The surface this antibody covers combines an exposed beta strand, hydrophobic side chains on nearby helices, and several loops, including the N-terminal tail. It belongs to a bacterial DUF4143 domain-containing protein. All structures and binding effects described here are computed predictions, not experimental measurements.

The target sequence: MWDAPRIEDPAARFENMVAMELWRAVTNWNDLGYGQFTLHFIKNKEQQEVDFLIANRHKPVVVIEAKISETHASSPLKKFQKALNIPAVQLLDEDEGYRMFSNNDRSILVAPAYQWLSQLP

The starting antibody Fv: VH: QVQLVQSGAEVKKPGASVKLSCKASGFTNNFFTFSWVRQAPGQGLEWMGEIVLVIGKANYAQKFQGRVTITADTSTSTAYMELSSLRSEDTAVYYCARVNNMYTIEEFLQRPYYFDSWGQGTLVTVSS VL: DIQMTQSPSSLSASVGDKVTITCHASQGIDKYLAWYQQKPGKAPKPLIYAASRLQSGVPSRFSGGGSGADYTLTISSLQPEDFATYYCQQAWDTPLTFGQGTKVEIK

Modelled complex:
């Protein structure tokens, strides 16, 4: 009589919540006719963690990483942003406010997940 | 490698329902999609719908909307498909198939979206 | 929905022949195309993805090509075990759709 988040790793529980919210957003954008959005799960060779990629008509649009509390932009996320040349967001399960980190010609937004996800169109 | 093992053949009368299962083994995560694809005798392949395992949400082909329900149980690595209000035209072999949705960036760029694993198929016969 | 049309519906060929099957999509699909082989009583087996990339374990006599809306599957030297029905499937958009199949008969 445990729900799945309480039985699993807290990081995995947070990632699942982010995945569900991103899937809901992508589905809503498609239903409203904004595009042909798809949600993808990207693994990193150096870590076991999973990042999220949203594409429109199969073209990458944004890469997102979910972290419990890491307030600095992760090295894997910086590599993904650089390789794809797209916006990147690191979502936290803490309310530490919004921060920006430089990554070459772009920036990575580090933000509280609930605030950032609630603002998606 | 993911292996998909389906439940056994079913014989049903018109108007009944059938629920088929597809058990996956060899996967290490919930980041893939199960699809159900059917094939009537002597006919081609027809996609019925899918479930994105980590999300637990299904999408259906319009033809089957209202008659098909696709679910999954992550704890047993099993996908299910239930088809209601059966007709003789529903006589077919029903396959489950997988699309892997977890890959590296380089793999994503190689367009990896295809059914890389198929179950053995389940014959459903609908007759009076 | 993207409609997929294969040609021919069936063909007969001898061992050693070169066989070409075509697949036409109702719109451009940017090489988001897969090919499957199905033998009687068996599940489909993936052969090719991304229009031209061979699935692991598939013999090199199979090749794929094309772009836009028009694609081909080629078997360079037909073998007895290649008797099967072949399906294309677009992976550009849902619902995922298949061609109607091409039956290849040997002899």

Antibody residues carry H: for the heavy chain or L: for the light chain and are numbered sequentially along each; target residues have no prefix. At the outset, CDR-H3 lies along the strand, making backbone hydrogen bonds to F41 and K43. CDR-H2 rests against W23, and the light chain meets Q36, R57 and H58. Each mutant is made from, and compared with, the best design so far, called the template.

The first mutant pairs H:I105->L with L:D93->E. The CDR-H3 isoleucine sits against I42, F80 and L84, and the CDR-L3 aspartate touches Q36. True or false: this mutant is predicted to bind less tightly than the template? False; predicted binding is roughly equal, and the template stays. Leucine keeps F80 and L84, H:F108 picks up I42, and glutamate only grazes Q36. Both mutations preserve the side chain's chemistry, which probably explains the tolerance.

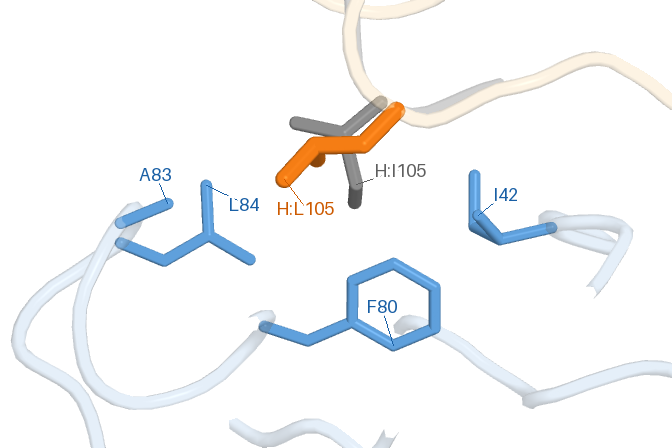
H:I105->L beside I42, F80, A83 and L84, with the old side chain in gray, the new one in orange and target residues in blue. Only one of the repeated predictions is pictured each time, with dashes for its possible hydrogen bonds; some don't hold up in repeat predictions, and the text doesn't count them.

Does H:V54->F, which enlarges a CDR-H2 valine resting on F41, impair predicted binding? No, it is left about the same, and the mutation is not kept. The ring retains F41 and reaches E15, N16 and A19, while the residue's backbone hydrogen-bonds to N16. Nearby heavy-chain residues also meet W2. A wider footprint evidently does not guarantee a better design.

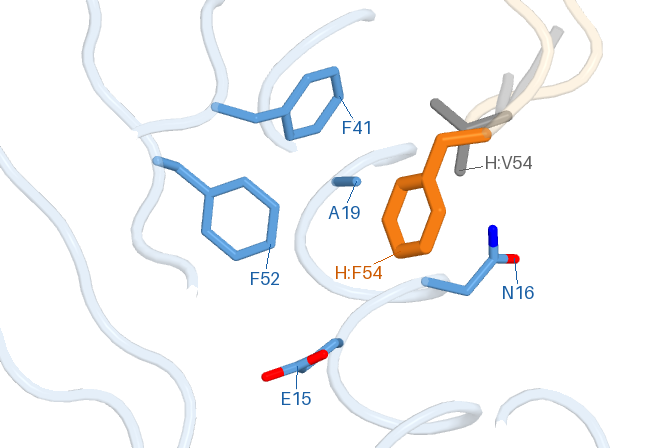
H:V54->F among E15, N16, A19, F41 and F52.

H:L53 has no consistent contact with the target, while H:N101 lies against F41 and shares a backbone hydrogen bond with it. Would H:L53->I with H:N101->L bind more weakly or more strongly? More strongly, by prediction, and this mutant becomes the template. H:L101 keeps both interactions with F41. H:I53 now touches W2, as do H:A24 and H:F32, and H:N30 meets D3. Leucine plausibly suits an aromatic neighbor better than polar asparagine does, but either mutation could supply the gain.

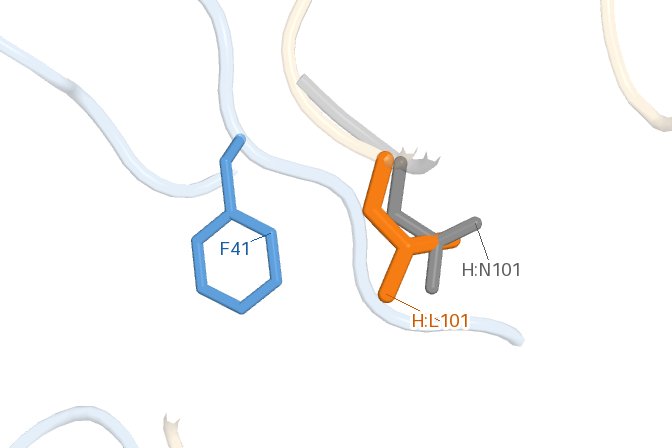
H:N101->L next to F41.

H:Y103->Q replaces a tyrosine that hydrogen-bonds to H40, leans on H40 and I42, and pairs its backbone with F41 and K43. True or false: predicted binding weakens? True, so the tyrosine stays. Glutamine preserves the backbone pairing but loses the side-chain contacts, and H:L101 loses its hydrogen bond to F41. A flexible polar side chain probably covers this strand less well than an aromatic ring.

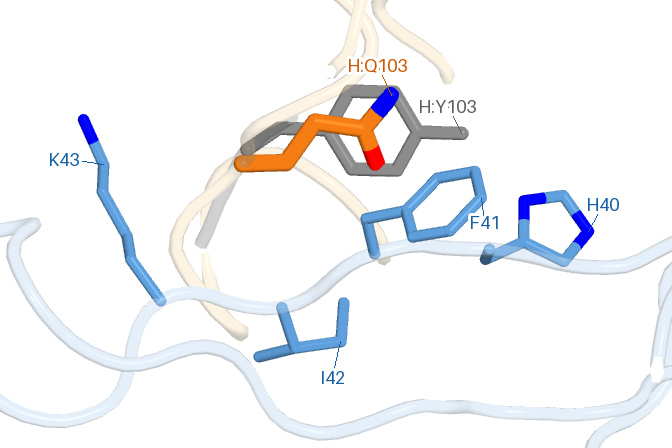
H:Y103->Q along H40, F41, I42 and K43.

On either side of that tyrosine, H:L101 engages F41 and H:T104 touches K43. Does H:L101->V with H:T104->S impair binding? Yes, predicted binding is severely impaired, and both mutations are dropped. The complex cannot be modelled reliably, so there are no new contacts to interpret. Both side chains shrink, which may deprive the paired backbone of support, though the blame cannot be divided between them.

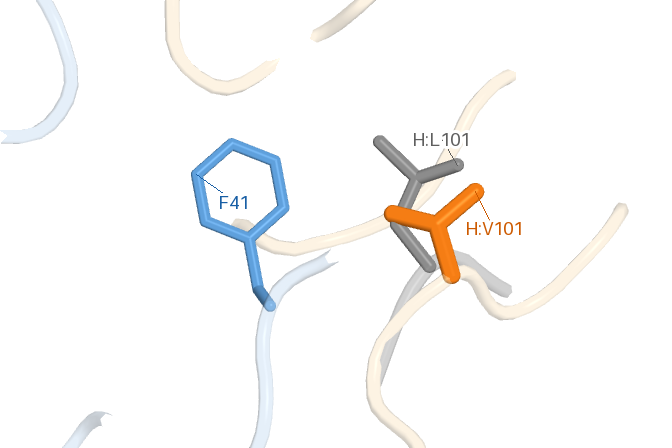
H:L101->V shown with F41.

In CDR-H1, H:N29 only brushes D3, while H:L101 still lies on F41. Would H:N29->R with H:L101->W weaken binding or strengthen it? The prediction is weaker binding, and the template holds. Yet arginine forms salt bridges with D3 and E15, and tryptophan spreads across W23, T38, H40 and F41. The cost may lie with their neighbors: H:F31 leaves V50, H:F32 leaves W2 and H:V54 leaves F41, suggesting that the added bulk disturbs existing packing.

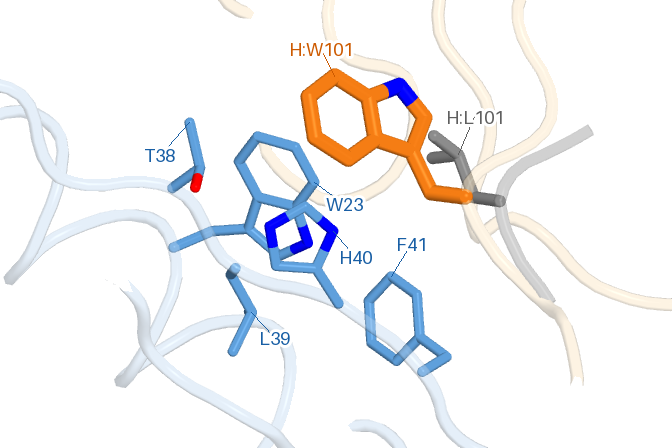
H:L101->W among W23, T38, L39, H40 and F41.

H:I53->M and L:Y32->S alter distant parts of the interface, where the isoleucine touches W2 and the CDR-L1 tyrosine rests on H58. True or false: this mutant is expected to bind less tightly? True, by a wide margin, and it is discarded. Neither new residue holds a lasting contact, and H:A24, H:N30 and H:F32 also let go of the target's tail. Releasing the tail, removing the ring beside H58, or both could account for the drop.

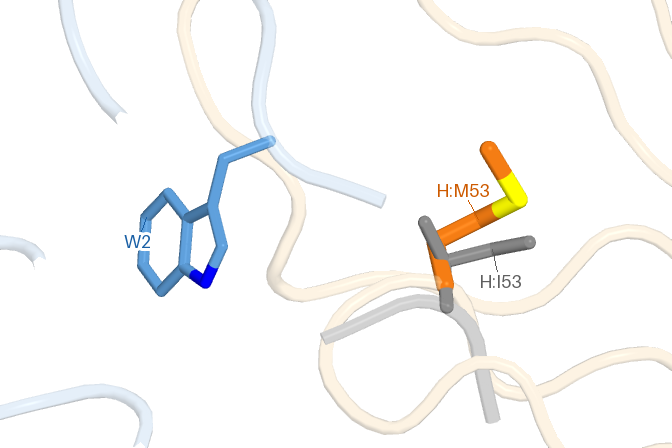
H:I53->M shown with W2.

Does L:D93->S, at the aspartate that touches Q36, impair binding? Yes, modelled binding suffers, and the aspartate is retained. The antibody shifts on the target, placing the serine against R99, while L:W92 loses R57, H:I55 loses A19 and H:N30 loses D3. Since glutamate is tolerated in the first mutant, an acidic side chain here may help position the light chain.

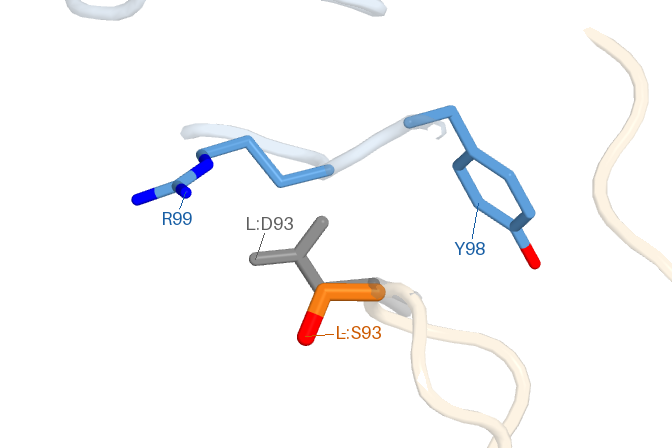
L:D93->S near Y98 and R99, with the old antibody superimposed on the new pose.

In the current template, H:F31 covers F41 and V50, while H:M102 touches only K43. Would H:F31->Y with H:M102->L bind more weakly or more strongly? Stronger binding is predicted, and both mutations enter the template. Tyrosine keeps the same partners, while leucine contacts F41 and V50 as well as K43. The branched leucine may fit this patch more snugly than flexible methionine, although its effect is not isolated. The gain comes despite H:L101 losing its backbone hydrogen bond to F41.

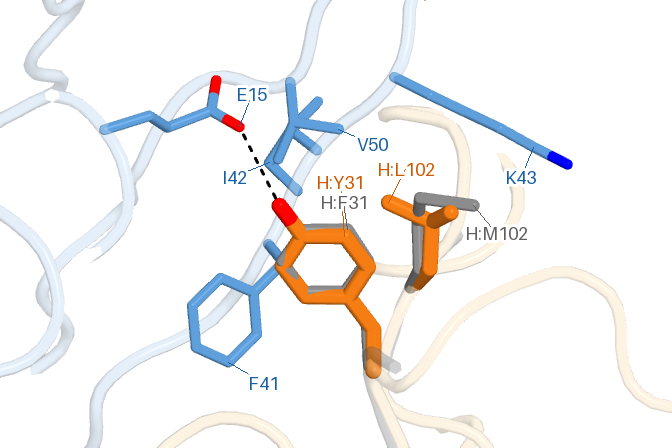
H:M102->L and H:F31->Y with E15, F41, I42, K43 and V50.

H:Y31->F restores the original ring over F41 and V50, and H:I55->L changes a residue lying on A19, M20 and W23. True or false: together they loosen predicted binding? False; it is about equal, and the template is unchanged. Both positions keep their partners, though H:V52 slips off W23. The tyrosine hydroxyl looks dispensable, which hints, without proving it, that H:L102 drives the previous gain.

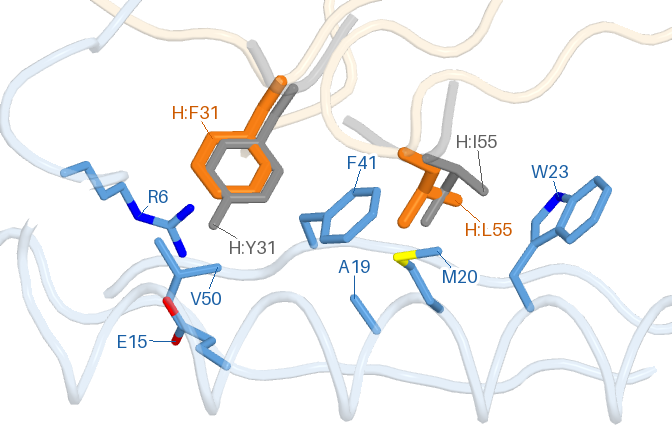
H:I55->L and H:Y31->F with target residues including A19, M20, W23, F41 and V50.

H:V52 sits against W23, and H:L102 spans F41, K43 and V50. Does H:V52->R with H:L102->V impair binding? Yes, according to the prediction, so neither is kept. Arginine stays on W23 and adds a hydrogen bond to T27, but H:V54 loses F41 and H:I55 loses A19. The shorter valine no longer reaches V50. Lost hydrophobic packing seems to outweigh the new polar contact.

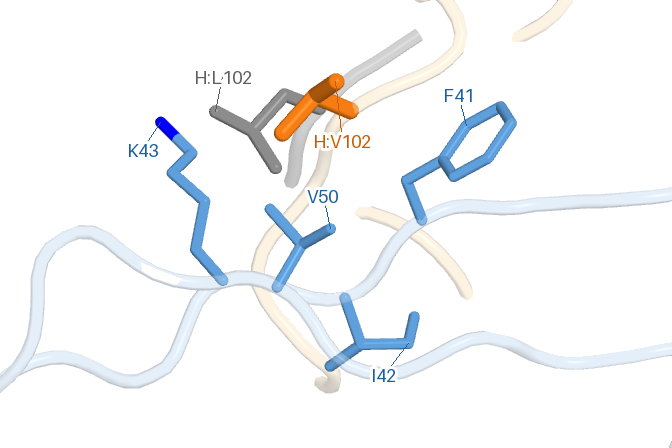
H:L102->V beside F41, I42, K43 and V50.

H:F108 nestles among H40, I42, L53 and P60, and L:Y32 lies against H58. Would H:F108->S with L:Y32->H make binding weaker or stronger? Far weaker, in the prediction, and the template stands. Serine barely reaches I42, whereas histidine keeps H58 and adds a hydrogen bond to it. CDR-L3 also loses packing against R57 and Q36. Emptying the phenylalanine's largely hydrophobic site is the likelier cause, although both mutants that replace L:Y32 fare very poorly.

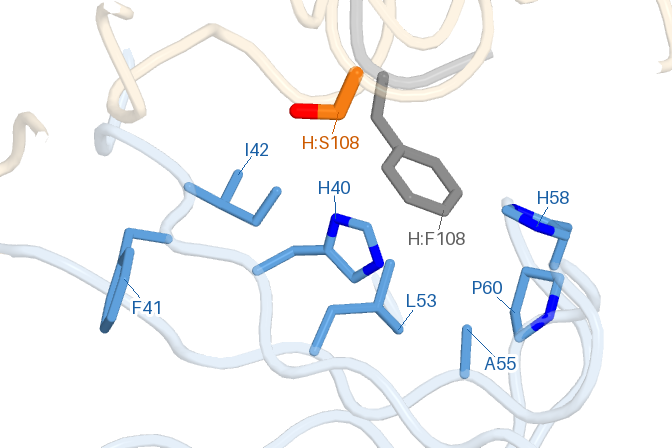
H:F108->S with surrounding residues including H40, I42, L53 and P60.

H:F27->L changes a CDR-H1 ring touching W2, and H:L101->M changes the leucine on F41. True or false: computed binding falls? False; it stays roughly level, and neither mutation is adopted. Each replacement keeps its partner, probably because it remains hydrophobic and long enough. Elsewhere, H:E106 gains a salt bridge with K45, while H:Y103 gives up its hydrogen bond to H40 and its contact with I42.

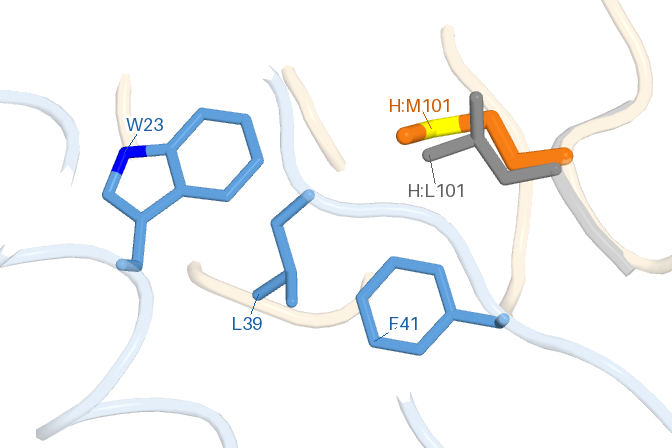
H:L101->M near W23, L39 and F41.

H:Y31 covers F41 and V50, and H:I105 meets I42, F80 and L84. Does H:Y31->I with H:I105->L impair binding? No, predicted binding is essentially intact, though with no gain the template stays. The new isoleucine keeps only F41, and the leucine again keeps F80 and L84. Both sites appear to accept hydrophobic side chains of different shapes.

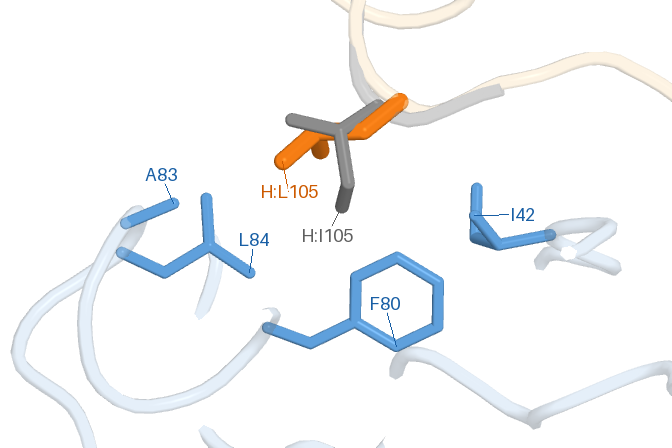
H:I105->L with I42, F80, A83 and L84.

Would H:K57->R, at a CDR-H2 lysine that just skims W23, weaken or strengthen binding? Probably neither; the predictions are about equal, and the lysine remains. Arginine makes the same glancing contact, as one might expect when one long, positive side chain replaces another at the rim of an interface.

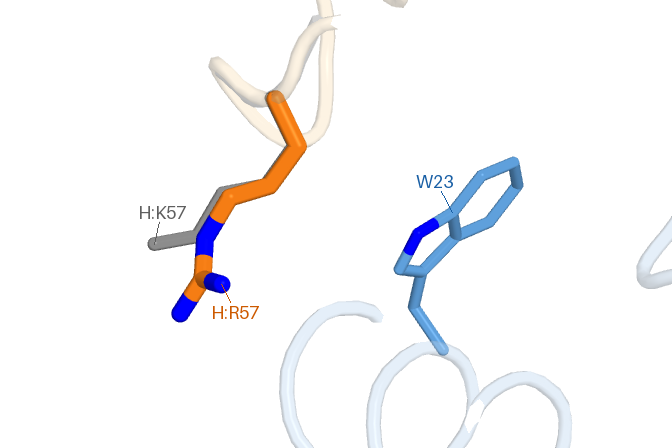
H:K57->R near W23.

L:A91->Y puts a large ring in place of a CDR-L3 alanine that hardly reaches H58. True or false: the mutant is predicted to bind less tightly? False; it is predicted to bind more tightly and becomes the template. The contacts do not explain why. Tyrosine also only grazes H58, and H:Y103 loses its hydrogen bond to H40 and its contact with I42. The ring might brace the antibody's own loops, but that is conjecture.

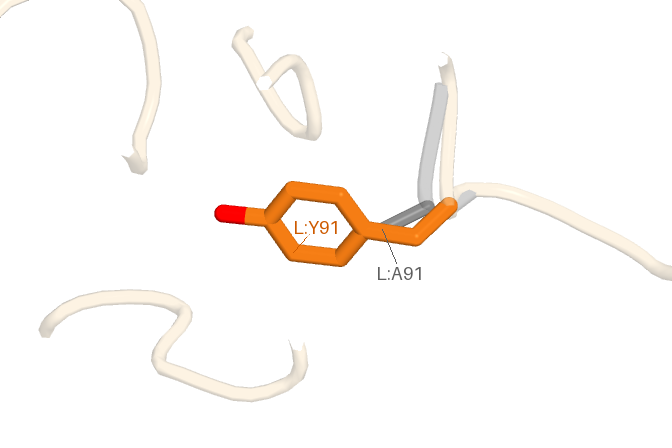
L:A91->Y, with no target residue close enough to be drawn.

This template is the best design overall, with predicted binding far better than that of the starting antibody. It carries H:F31->Y, H:L53->I, H:N101->L, H:M102->L and L:A91->Y.

Its sequence: VH: QVQLVQSGAEVKKPGASVKLSCKASGFTNNYFTFSWVRQAPGQGLEWMGEIVIVIGKANYAQKFQGRVTITADTSTSTAYMELSSLRSEDTAVYYCARVNLLYTIEEFLQRPYYFDSWGQGTLVTVSS VL: DIQMTQSPSSLSASVGDKVTITCHASQGIDKYLAWYQQKPGKAPKPLIYAASRLQSGVPSRFSGGGSGADYTLTISSLQPEDFATYYCQQYWDTPLTFGQGTKVEIK

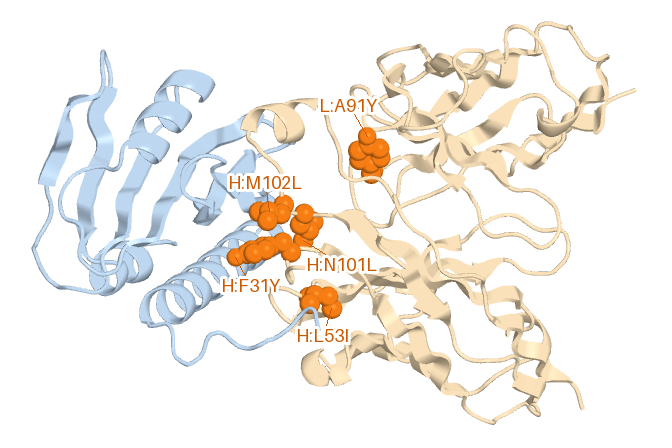
The final complex, with the target in pale blue, the antibody in pale orange and side chains that differ from the start as orange spheres.

For this target, the predictions favor a CDR-H3 that pairs its backbone with F41 and K43 and surrounds that strand with hydrophobic side chains. That means leucine or methionine at H:101, leucine at H:102 reaching V50, and tyrosine over glutamine at H:103, although its hydrogen bond to H40 appears optional. Isoleucine or leucine suits H:105 against F80 and L84, and phenylalanine at H:108 fills the site lined by H40, I42, L53 and P60.

Around this core, the favored designs gather H:I53 and the CDR-H1 aromatics about W2 and keep H:31 and H:55 largely hydrophobic, with some freedom of shape. Their light chains hold L:Y32 and L:W92 against H58 and an acidic residue at L:93, and tyrosine is preferred to alanine at L:91. The predictions argue against trimming the core side chains or replacing contacting rings with small polar residues. They also disfavor bulky or charged additions that displace existing packing, even when these bring new salt bridges or hydrogen bonds.